Tuning an antibody against a BrnT family toxin

An isoleucine in a loop of the target, a bacterial BrnT family toxin, sits at the heart of this site, surrounded by hydrophobic side chains from the starting antibody Fv. The structures and outcomes here are computed rather than measured, so read every effect on binding as a prediction.

Target sequence: MDCEFDPQKSAINKEKHGIDFIEAQQLWQDITALEVPARSETEERYALIAFYNCKIWTVIFTRREGKIRIISCRRARDGEKKAYHNS

Starting antibody: VH: EVQLVQSGAEVKKPGESLKISCKGSGYTFANYWIAWVRQMPGKGLEWMGMIRPRYSATRYSPSFQGQVTISADKSITTAYLQWSSLKASDTAMYYCARLGGKSKLAFDYWGQGTLVTVSS VL: DIVMTQTPLSSPVTLGQPASISCRSSQSLLSYNGDEELSWLQQRPGQPPRLLIYKASNRFSGVPDRFSGSGAGTDFTLKISRVEAEDVGVYYCMQLRQAPYTFGGGTKVEIK

Predicted complex (target, then binder):
């Protein structure tokens, strides 16, 4: 998987949510991961809802020039967990 | 109807390159993992790896990591298995298979197979 | 790696009689959501594999009800209640619990 991200945002995400964007790439290893559109006024964004390290996470990302650009990663909300389990 | 149609049989010599294909139809190709499975003559099945075309996400079996390249072209709904330099031990039947969704998680549809023969 | 061990290697069966195939895994196949991630495949002579059973006990679409799967954890069984001529072939179990995904060695069902 060809992936990119802002290293400073990755570090901030680690402090805030307990996961950096290197580790967040593991979410794409969940063979049952759910992708949904994410709201954005400026660009197309997507959410991947996936299981990792005994927890369900949501990573927000875009696609640019054939690459995945990670924007943020956090614990999944209750509605996202329900969608993941019901997919 | 879901179909996976593979490219035809190949006869090659050691050291040659090869790229075989698996064309999917009847479903949203980009959303499903496609795996490659090897069956050596008279032997069982071996999972080589798989790709999810939407993300170009790949997973390889450690036994095949670095030995083959798995890729996909979403625009023609085709997955590929590729060798840069074939060996006689690569002689086998190669299948592609689709991984079903979470509710029916299994390799639910299989291609017809591509026989690859590598002989000096 | 999860090792999958199938028994027997060969199962000669009289037409109309039952067959039973065992699959044992070296680790539990139970997923975090309660599913047993074990599949059964059939490979008829000269044909690709086809899915019979997913999640240990669910028949795939178009699979006759004479095929049934059972088991949990590390022990799984495929049963054919009345073997027909078209059931000749090799049967494989497969785990999807963790990569690398692995198959059992296969069980050949044949008519004696």

Antibody residues carry H: for the heavy chain or L: for the light, numbered sequentially along each chain. Target residues have no prefix. At the start, H:Trp33, H:Met50, H:Leu99 and H:Leu105 enclose that isoleucine, Ile31. H:Tyr55 lies against Trp28, Phe61 and Ile68, while L:Tyr32 meets Tyr84 and His85 in a helix. Each variant is made from, and compared with, the best design so far, called the parent.

The first variant changes H: alanine 57 to serine and H: leucine 99 to arginine. Predicted binding is weaker. In the parent, H:Ala57 only grazes Min1 and Trp28, whereas H:Leu99 rests against Ile31. A charged arginine probably suits that hydrophobic neighbor poorly, but the variant cannot be placed reliably on the target, and either change could be responsible.

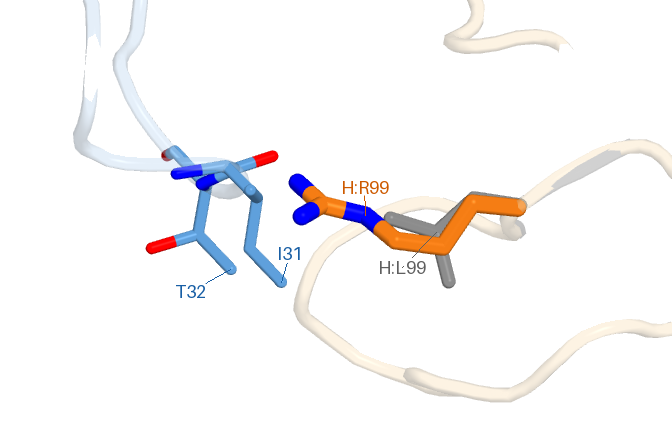
H: leucine 99 to arginine, overlaid on the parent's pose near Ile31 and Thr32, with the old side chain gray, the new one orange and target residues blue. Here and below, any dashes link polar atoms that lie close in one sampled model; the discussion ignores those that don't recur across predictions.

Changing H: tryptophan 33 to methionine leaves predicted binding about the same. The broad indole ring presses on Ile31, while the slimmer methionine only brushes Ile31 and Thr32. The antibody also sits differently, which may make up for the lost packing. The parent is kept.

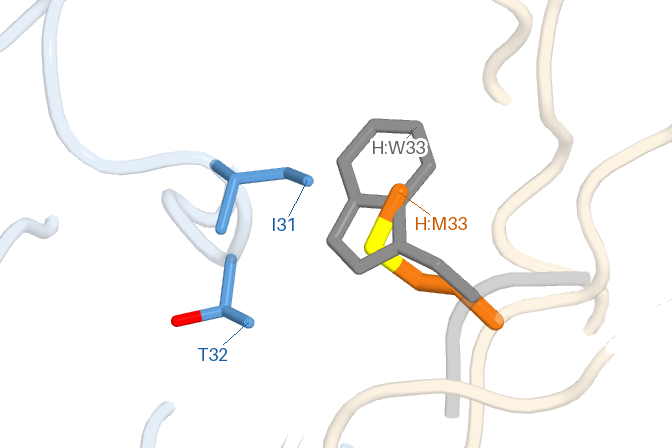
H: tryptophan 33 to methionine beside Ile31 and Thr32, with the parent overlaid on the new pose.

The next variant combines H: arginine 54 to glutamine, H: arginine 59 to valine, H: leucine 105 to serine and L: tyrosine 32 to tryptophan. The predicted effect is negative. H:Arg54 is peripheral in the parent, but H:Arg59 hydrogen-bonds to the Gln29 backbone, H:Leu105 covers Ile31 and Thr32, and L:Tyr32 hydrogen-bonds to Tyr84. Any of these contacts could suffer, and there is no dependable model to show which.

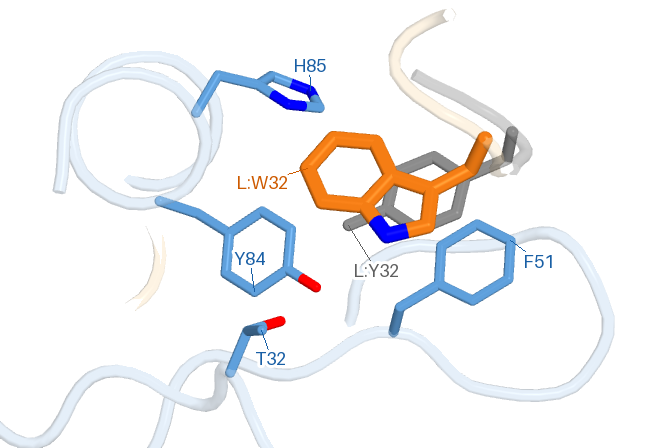
L: tyrosine 32 to tryptophan, overlaid on the parent's pose among Thr32, Phe51, Tyr84 and His85.

Pairing H: arginine 59 to serine with H: lysine 102 to threonine gives a predicted loss. Both original side chains are long, the arginine reaching Gln29 and the lysine lying along Thr32 and Ser87. Short polar replacements may fail to span those distances, though the variant's placement is uncertain.

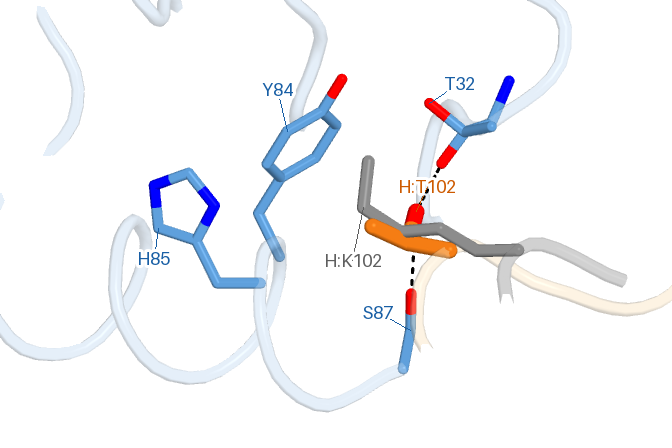
H: lysine 102 to threonine near Thr32, Tyr84, His85 and Ser87.

With H: lysine 102 to glycine alone, predicted binding is weaker. No reliable pose emerges, but a lone change does show that this position matters. Glycine offers no side chain to Thr32 or Ser87, and may also loosen the CDR-H3 loop.

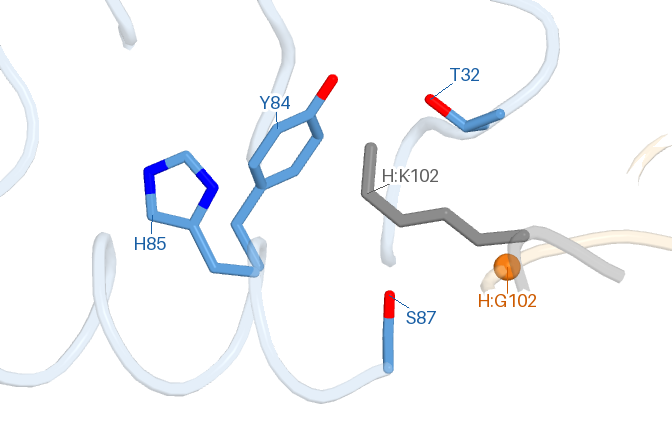
H: lysine 102 to glycine, overlaid on the parent's pose near Thr32 and Ser87.

Changing H: serine 103 to leucine and L: tyrosine 101 to phenylalanine has a roughly neutral predicted effect. The leucine reaches Ser87, where serine has no lasting contact, and the phenylalanine settles more closely on Ile31. H:Trp33 also gains a hydrogen bond to the Ile31 backbone. Extra contacts do not guarantee a better prediction, and neither change is kept.

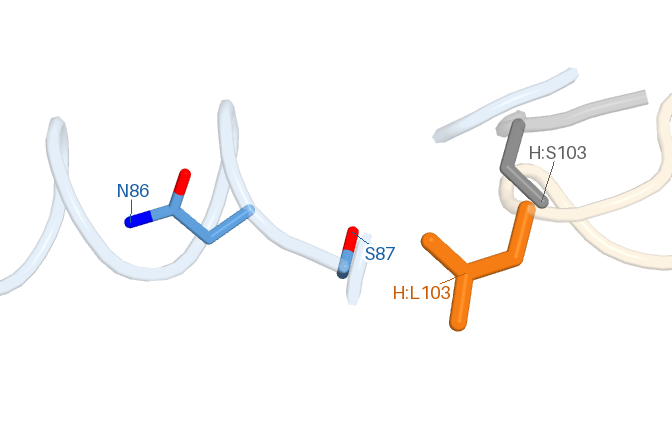
H: serine 103 to leucine beside Asn86 and Ser87.

For H: leucine 105 to valine, the predicted effect is negative. Valine is still hydrophobic, but it is shorter and branches nearer the backbone, so it may fall short of Ile31 and Thr32. That is an inference from the parent, since the variant has no trustworthy pose.

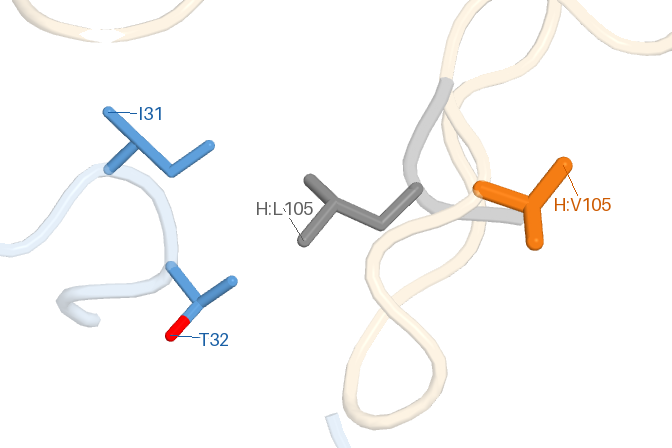
H: leucine 105 to valine beside Ile31 and Thr32.

Together, L: tyrosine 32 to phenylalanine and L: leucine 96 to tyrosine bring a predicted loss. Phenylalanine lacks the hydroxyl that can bond to Tyr84, while the new tyrosine adds bulk at a position with no stable target contact. Either could be costly, and the modeled complex is too uncertain to separate them.

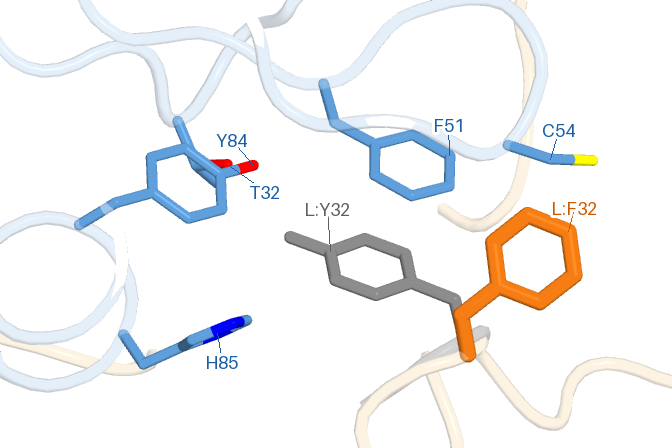
L: tyrosine 32 to phenylalanine, overlaid on the parent's pose near Phe51, Tyr84 and His85.

Next come H: lysine 102 to isoleucine and H: serine 103 to asparagine. Predicted binding is weaker. No clear pose results, but the lysine is the likelier cause: it contacts Thr32 and Ser87 while the serine is largely free, and replacing it alone also weakens the prediction.

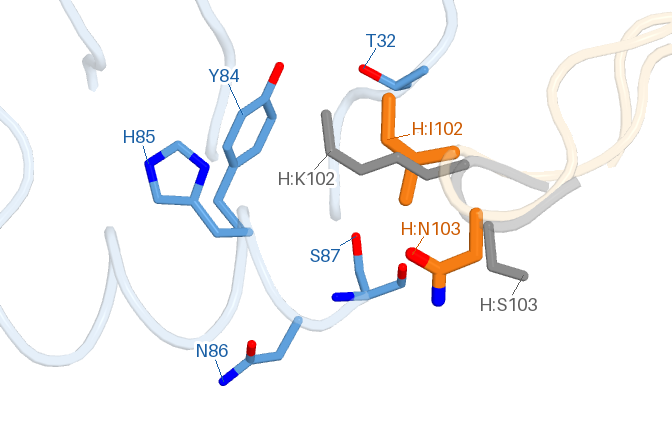
H: lysine 102 to isoleucine and H: serine 103 to asparagine, overlaid on the parent's pose near Thr32 and Ser87.

Changing H: arginine 52 to tryptophan and H: tyrosine 55 to arginine has a negative predicted effect. H:Arg52 only skims Asp30 and Ala33. H:Tyr55 both lies on the hydrophobic patch around Trp28 and hydrogen-bonds to Glu35. Arginine could pair with the glutamate but would probably replace the ring poorly, although no firm pose confirms this and the tryptophan may contribute.

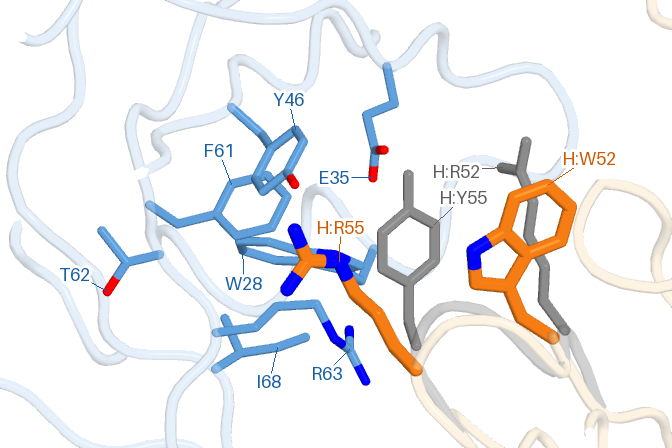
H: tyrosine 55 to arginine and H: arginine 52 to tryptophan, overlaid on the parent's pose near Trp28, Glu35, Phe61 and Ile68.

Combining H: serine 56 to aspartate with L: tyrosine 32 to histidine gives a predicted gain. H:Asp56 forms a backbone-to-backbone hydrogen bond with Met1, which the serine only grazes. The smaller histidine ring rests on Phe51 instead of Tyr84 and His85, and neighboring L:Asn33 gains a hydrogen bond to His85. H:Tyr55 loses touch with Ile68. This comparison cannot divide the credit, and both changes pass into the new parent.

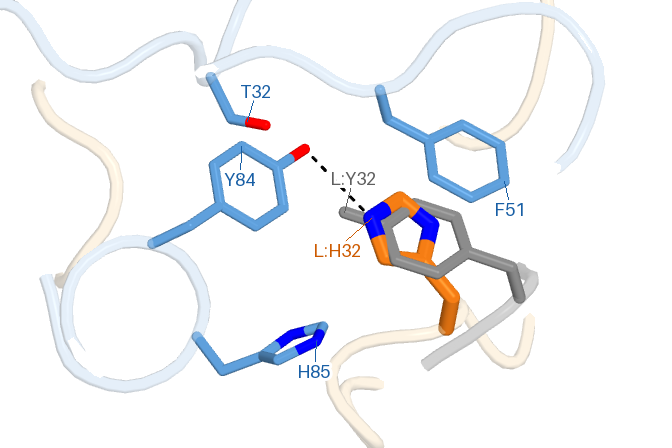
L: tyrosine 32 to histidine among Thr32, Phe51, Tyr84 and His85.

The next variant carries H: tyrosine 55 to glycine, H: aspartate 56 to glycine, H: leucine 99 to asparagine and L: asparagine 33 to serine. The predicted loss is large. It removes the ring on Trp28, puts a polar group where leucine meets Ile31, and shortens the partner of His85. Adjacent glycines may also make CDR-H2 floppy. Without a credible pose, the share of each is unknown.

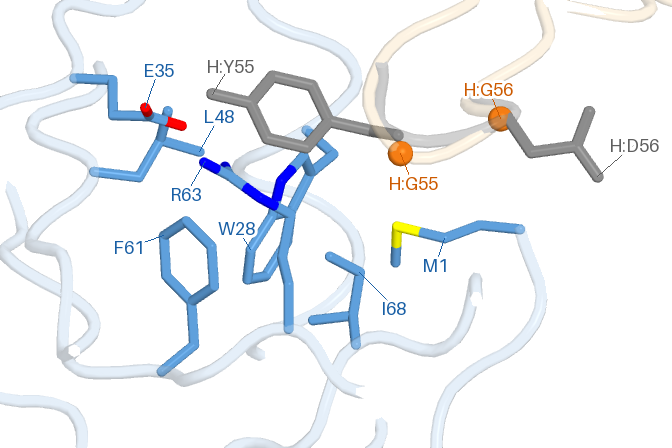
H: tyrosine 55 to glycine and H: aspartate 56 to glycine, overlaid on the parent's pose near Met1, Trp28, Glu35 and Phe61.

With L: asparagine 33 to leucine alone, predicted binding is stronger. A hydrogen bond to His85 gives way to packing against Thr32, Tyr84 and His85, suggesting that nonpolar cover for these rings is worth more than the polar link. H:Lys102 gains hydrogen bonds to Ser87 and the Thr32 backbone, and H:Leu105 shifts from Thr32 to Ile31. H:Met50 loses its packing with Ile31, as does H:Tyr55 with Leu48. This variant becomes the parent.

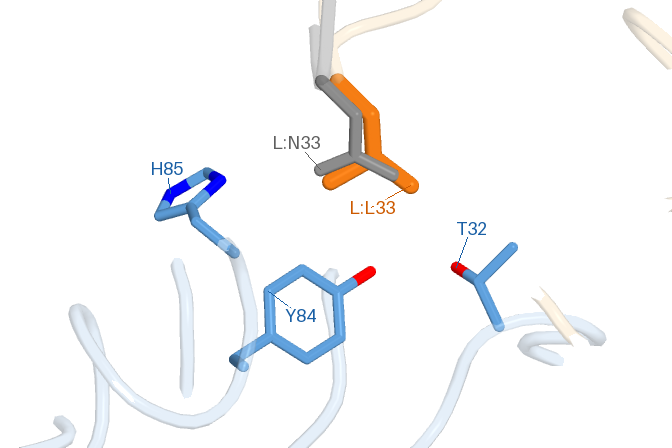
L: asparagine 33 to leucine beside Thr32, Tyr84 and His85.

Now take H: arginine 54 to threonine, H: aspartate 56 to serine, H: serine 103 to arginine and L: glutamate 37 to arginine. The predicted effect is positive. H:Arg54 sits against the target's Arg63, so neutral threonine plausibly relieves repulsion between like charges. H:Ser56 keeps the backbone bond to Met1, which evidently needs no aspartate. The new arginines, at positions previously without steady contact, make only glancing ones: H:Arg103 with Ser87, and L:Arg37 with Ile31 and Thr32. No change is isolated, and all are carried forward.

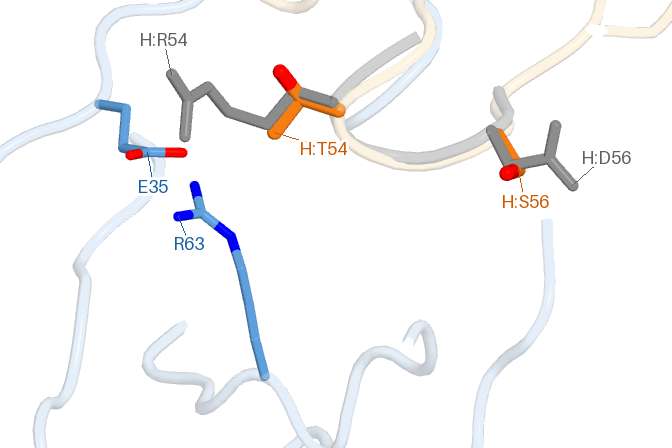
H: arginine 54 to threonine and H: aspartate 56 to serine, with Glu35 and Arg63.

Changing H: serine 56 to tryptophan and H: alanine 57 to tyrosine yields a predicted loss. The tryptophan reaches Gly66, the tyrosine leans on Met1 and Trp28, and H:Arg59 regains its bond to the Gln29 backbone. However, the Met1 backbone bond disappears, H:Tyr55 leaves Phe61 and L:Leu33 leaves His85. The added bulk seems to disturb more useful contacts than it creates.

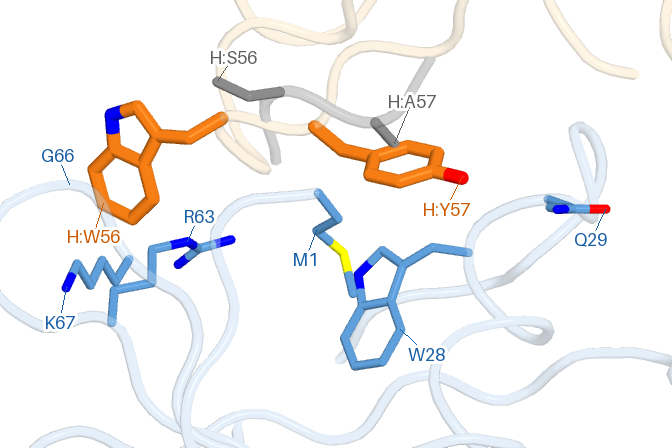
H: alanine 57 to tyrosine and H: serine 56 to tryptophan near Met1, Trp28 and Gly66.

Returning L: histidine 32 to tyrosine makes predicted binding weaker. In this parent, histidine touches both Phe51 and Tyr84 and hydrogen-bonds to the latter, whereas tyrosine keeps only Phe51. Undoing a single change is a useful test: it shows that histidine itself helps here, perhaps because its compact polar ring fits better beside those aromatics.

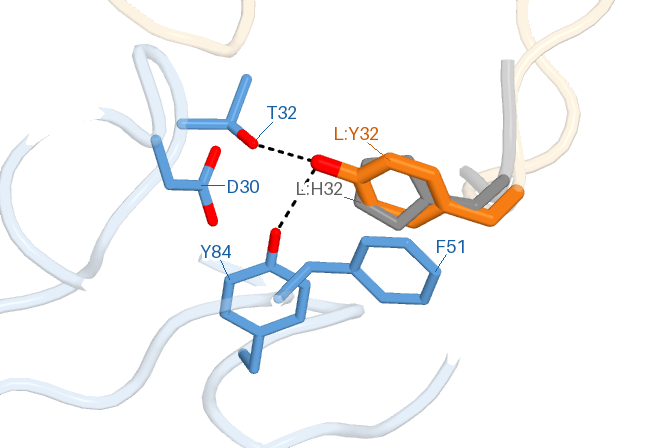
L: histidine 32 to tyrosine near Asp30, Thr32, Phe51 and Tyr84.

Another variant joins H: tryptophan 33 to phenylalanine, H: lysine 102 to valine, L: histidine 32 to phenylalanine and L: tyrosine 101 to serine. The predicted effect is strongly negative. The parent's lysine bonds to Ser87 and the backbones of Thr32 and Tyr84, and its histidine to Tyr84. Their nonpolar replacements cannot make side-chain hydrogen bonds, and the other changes shrink residues near Ile31. These costs may add up, though the pose is unresolved.

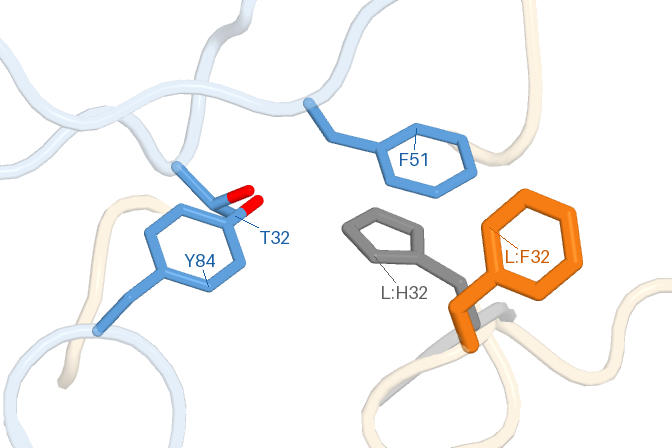
L: histidine 32 to phenylalanine, overlaid on the parent's pose near Thr32, Phe51 and Tyr84.

With H: threonine 58 to tryptophan and H: arginine 59 to leucine, the result is a predicted loss. Leucine rests on Gln29 as arginine does, and H:Leu105 regains Thr32. The tryptophan meets Met1, but the threonine's backbone hydrogen bond to Gln29 is gone, which may outweigh the new packing.

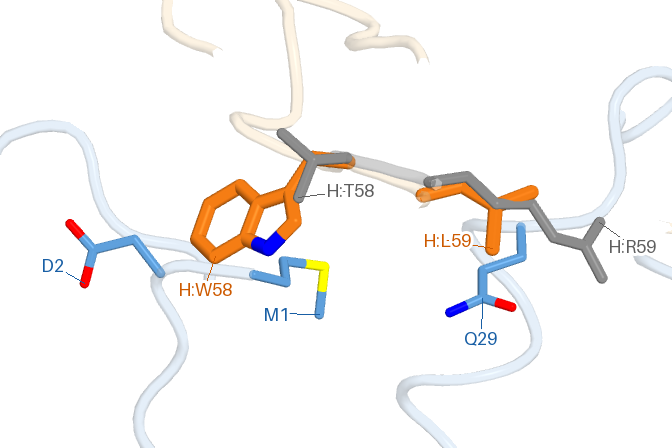
H: threonine 58 to tryptophan and H: arginine 59 to leucine near Met1, Asp2 and Gln29.

The best design overall differs from the start by H:Thr54, H:Arg103, L:His32, L:Leu33 and L:Arg37. Its predicted binding is far stronger than the starting antibody's, with moderate confidence in the modeled interface.

Final antibody: VH: EVQLVQSGAEVKKPGESLKISCKGSGYTFANYWIAWVRQMPGKGLEWMGMIRPTYSATRYSPSFQGQVTISADKSITTAYLQWSSLKASDTAMYYCARLGGKRKLAFDYWGQGTLVTVSS VL: DIVMTQTPLSSPVTLGQPASISCRSSQSLLSHLGDERLSWLQQRPGQPPRLLIYKASNRFSGVPDRFSGSGAGTDFTLKISRVEAEDVGVYYCMQLRQAPYTFGGGTKVEIK

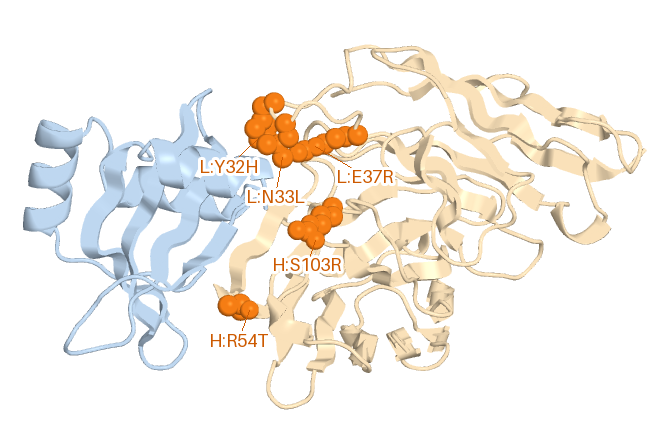
The final complex, with the target pale blue, the antibody pale orange and side chains that differ from the start as orange spheres.

Against this target, the predictions favor a hydrophobic cradle for Ile31, built from H:Leu99, H:Leu105 and H:Trp33, with methionine tolerated in place of the tryptophan. They favor H:Tyr55, whose ring covers Trp28, Phe61 and Ile68 while it bonds to Glu35. Around Tyr84 and Thr32, they prefer the small polar ring of L:His32, the nonpolar L:Leu33 and the long hydrogen-bond donor H:Lys102. More tentatively, since the evidence comes from combined changes, they argue against a positive charge facing Arg63, polar replacements for the leucines around Ile31, and bulky CDR-H2 residues that cost the backbone bonds to Met1 and Gln29.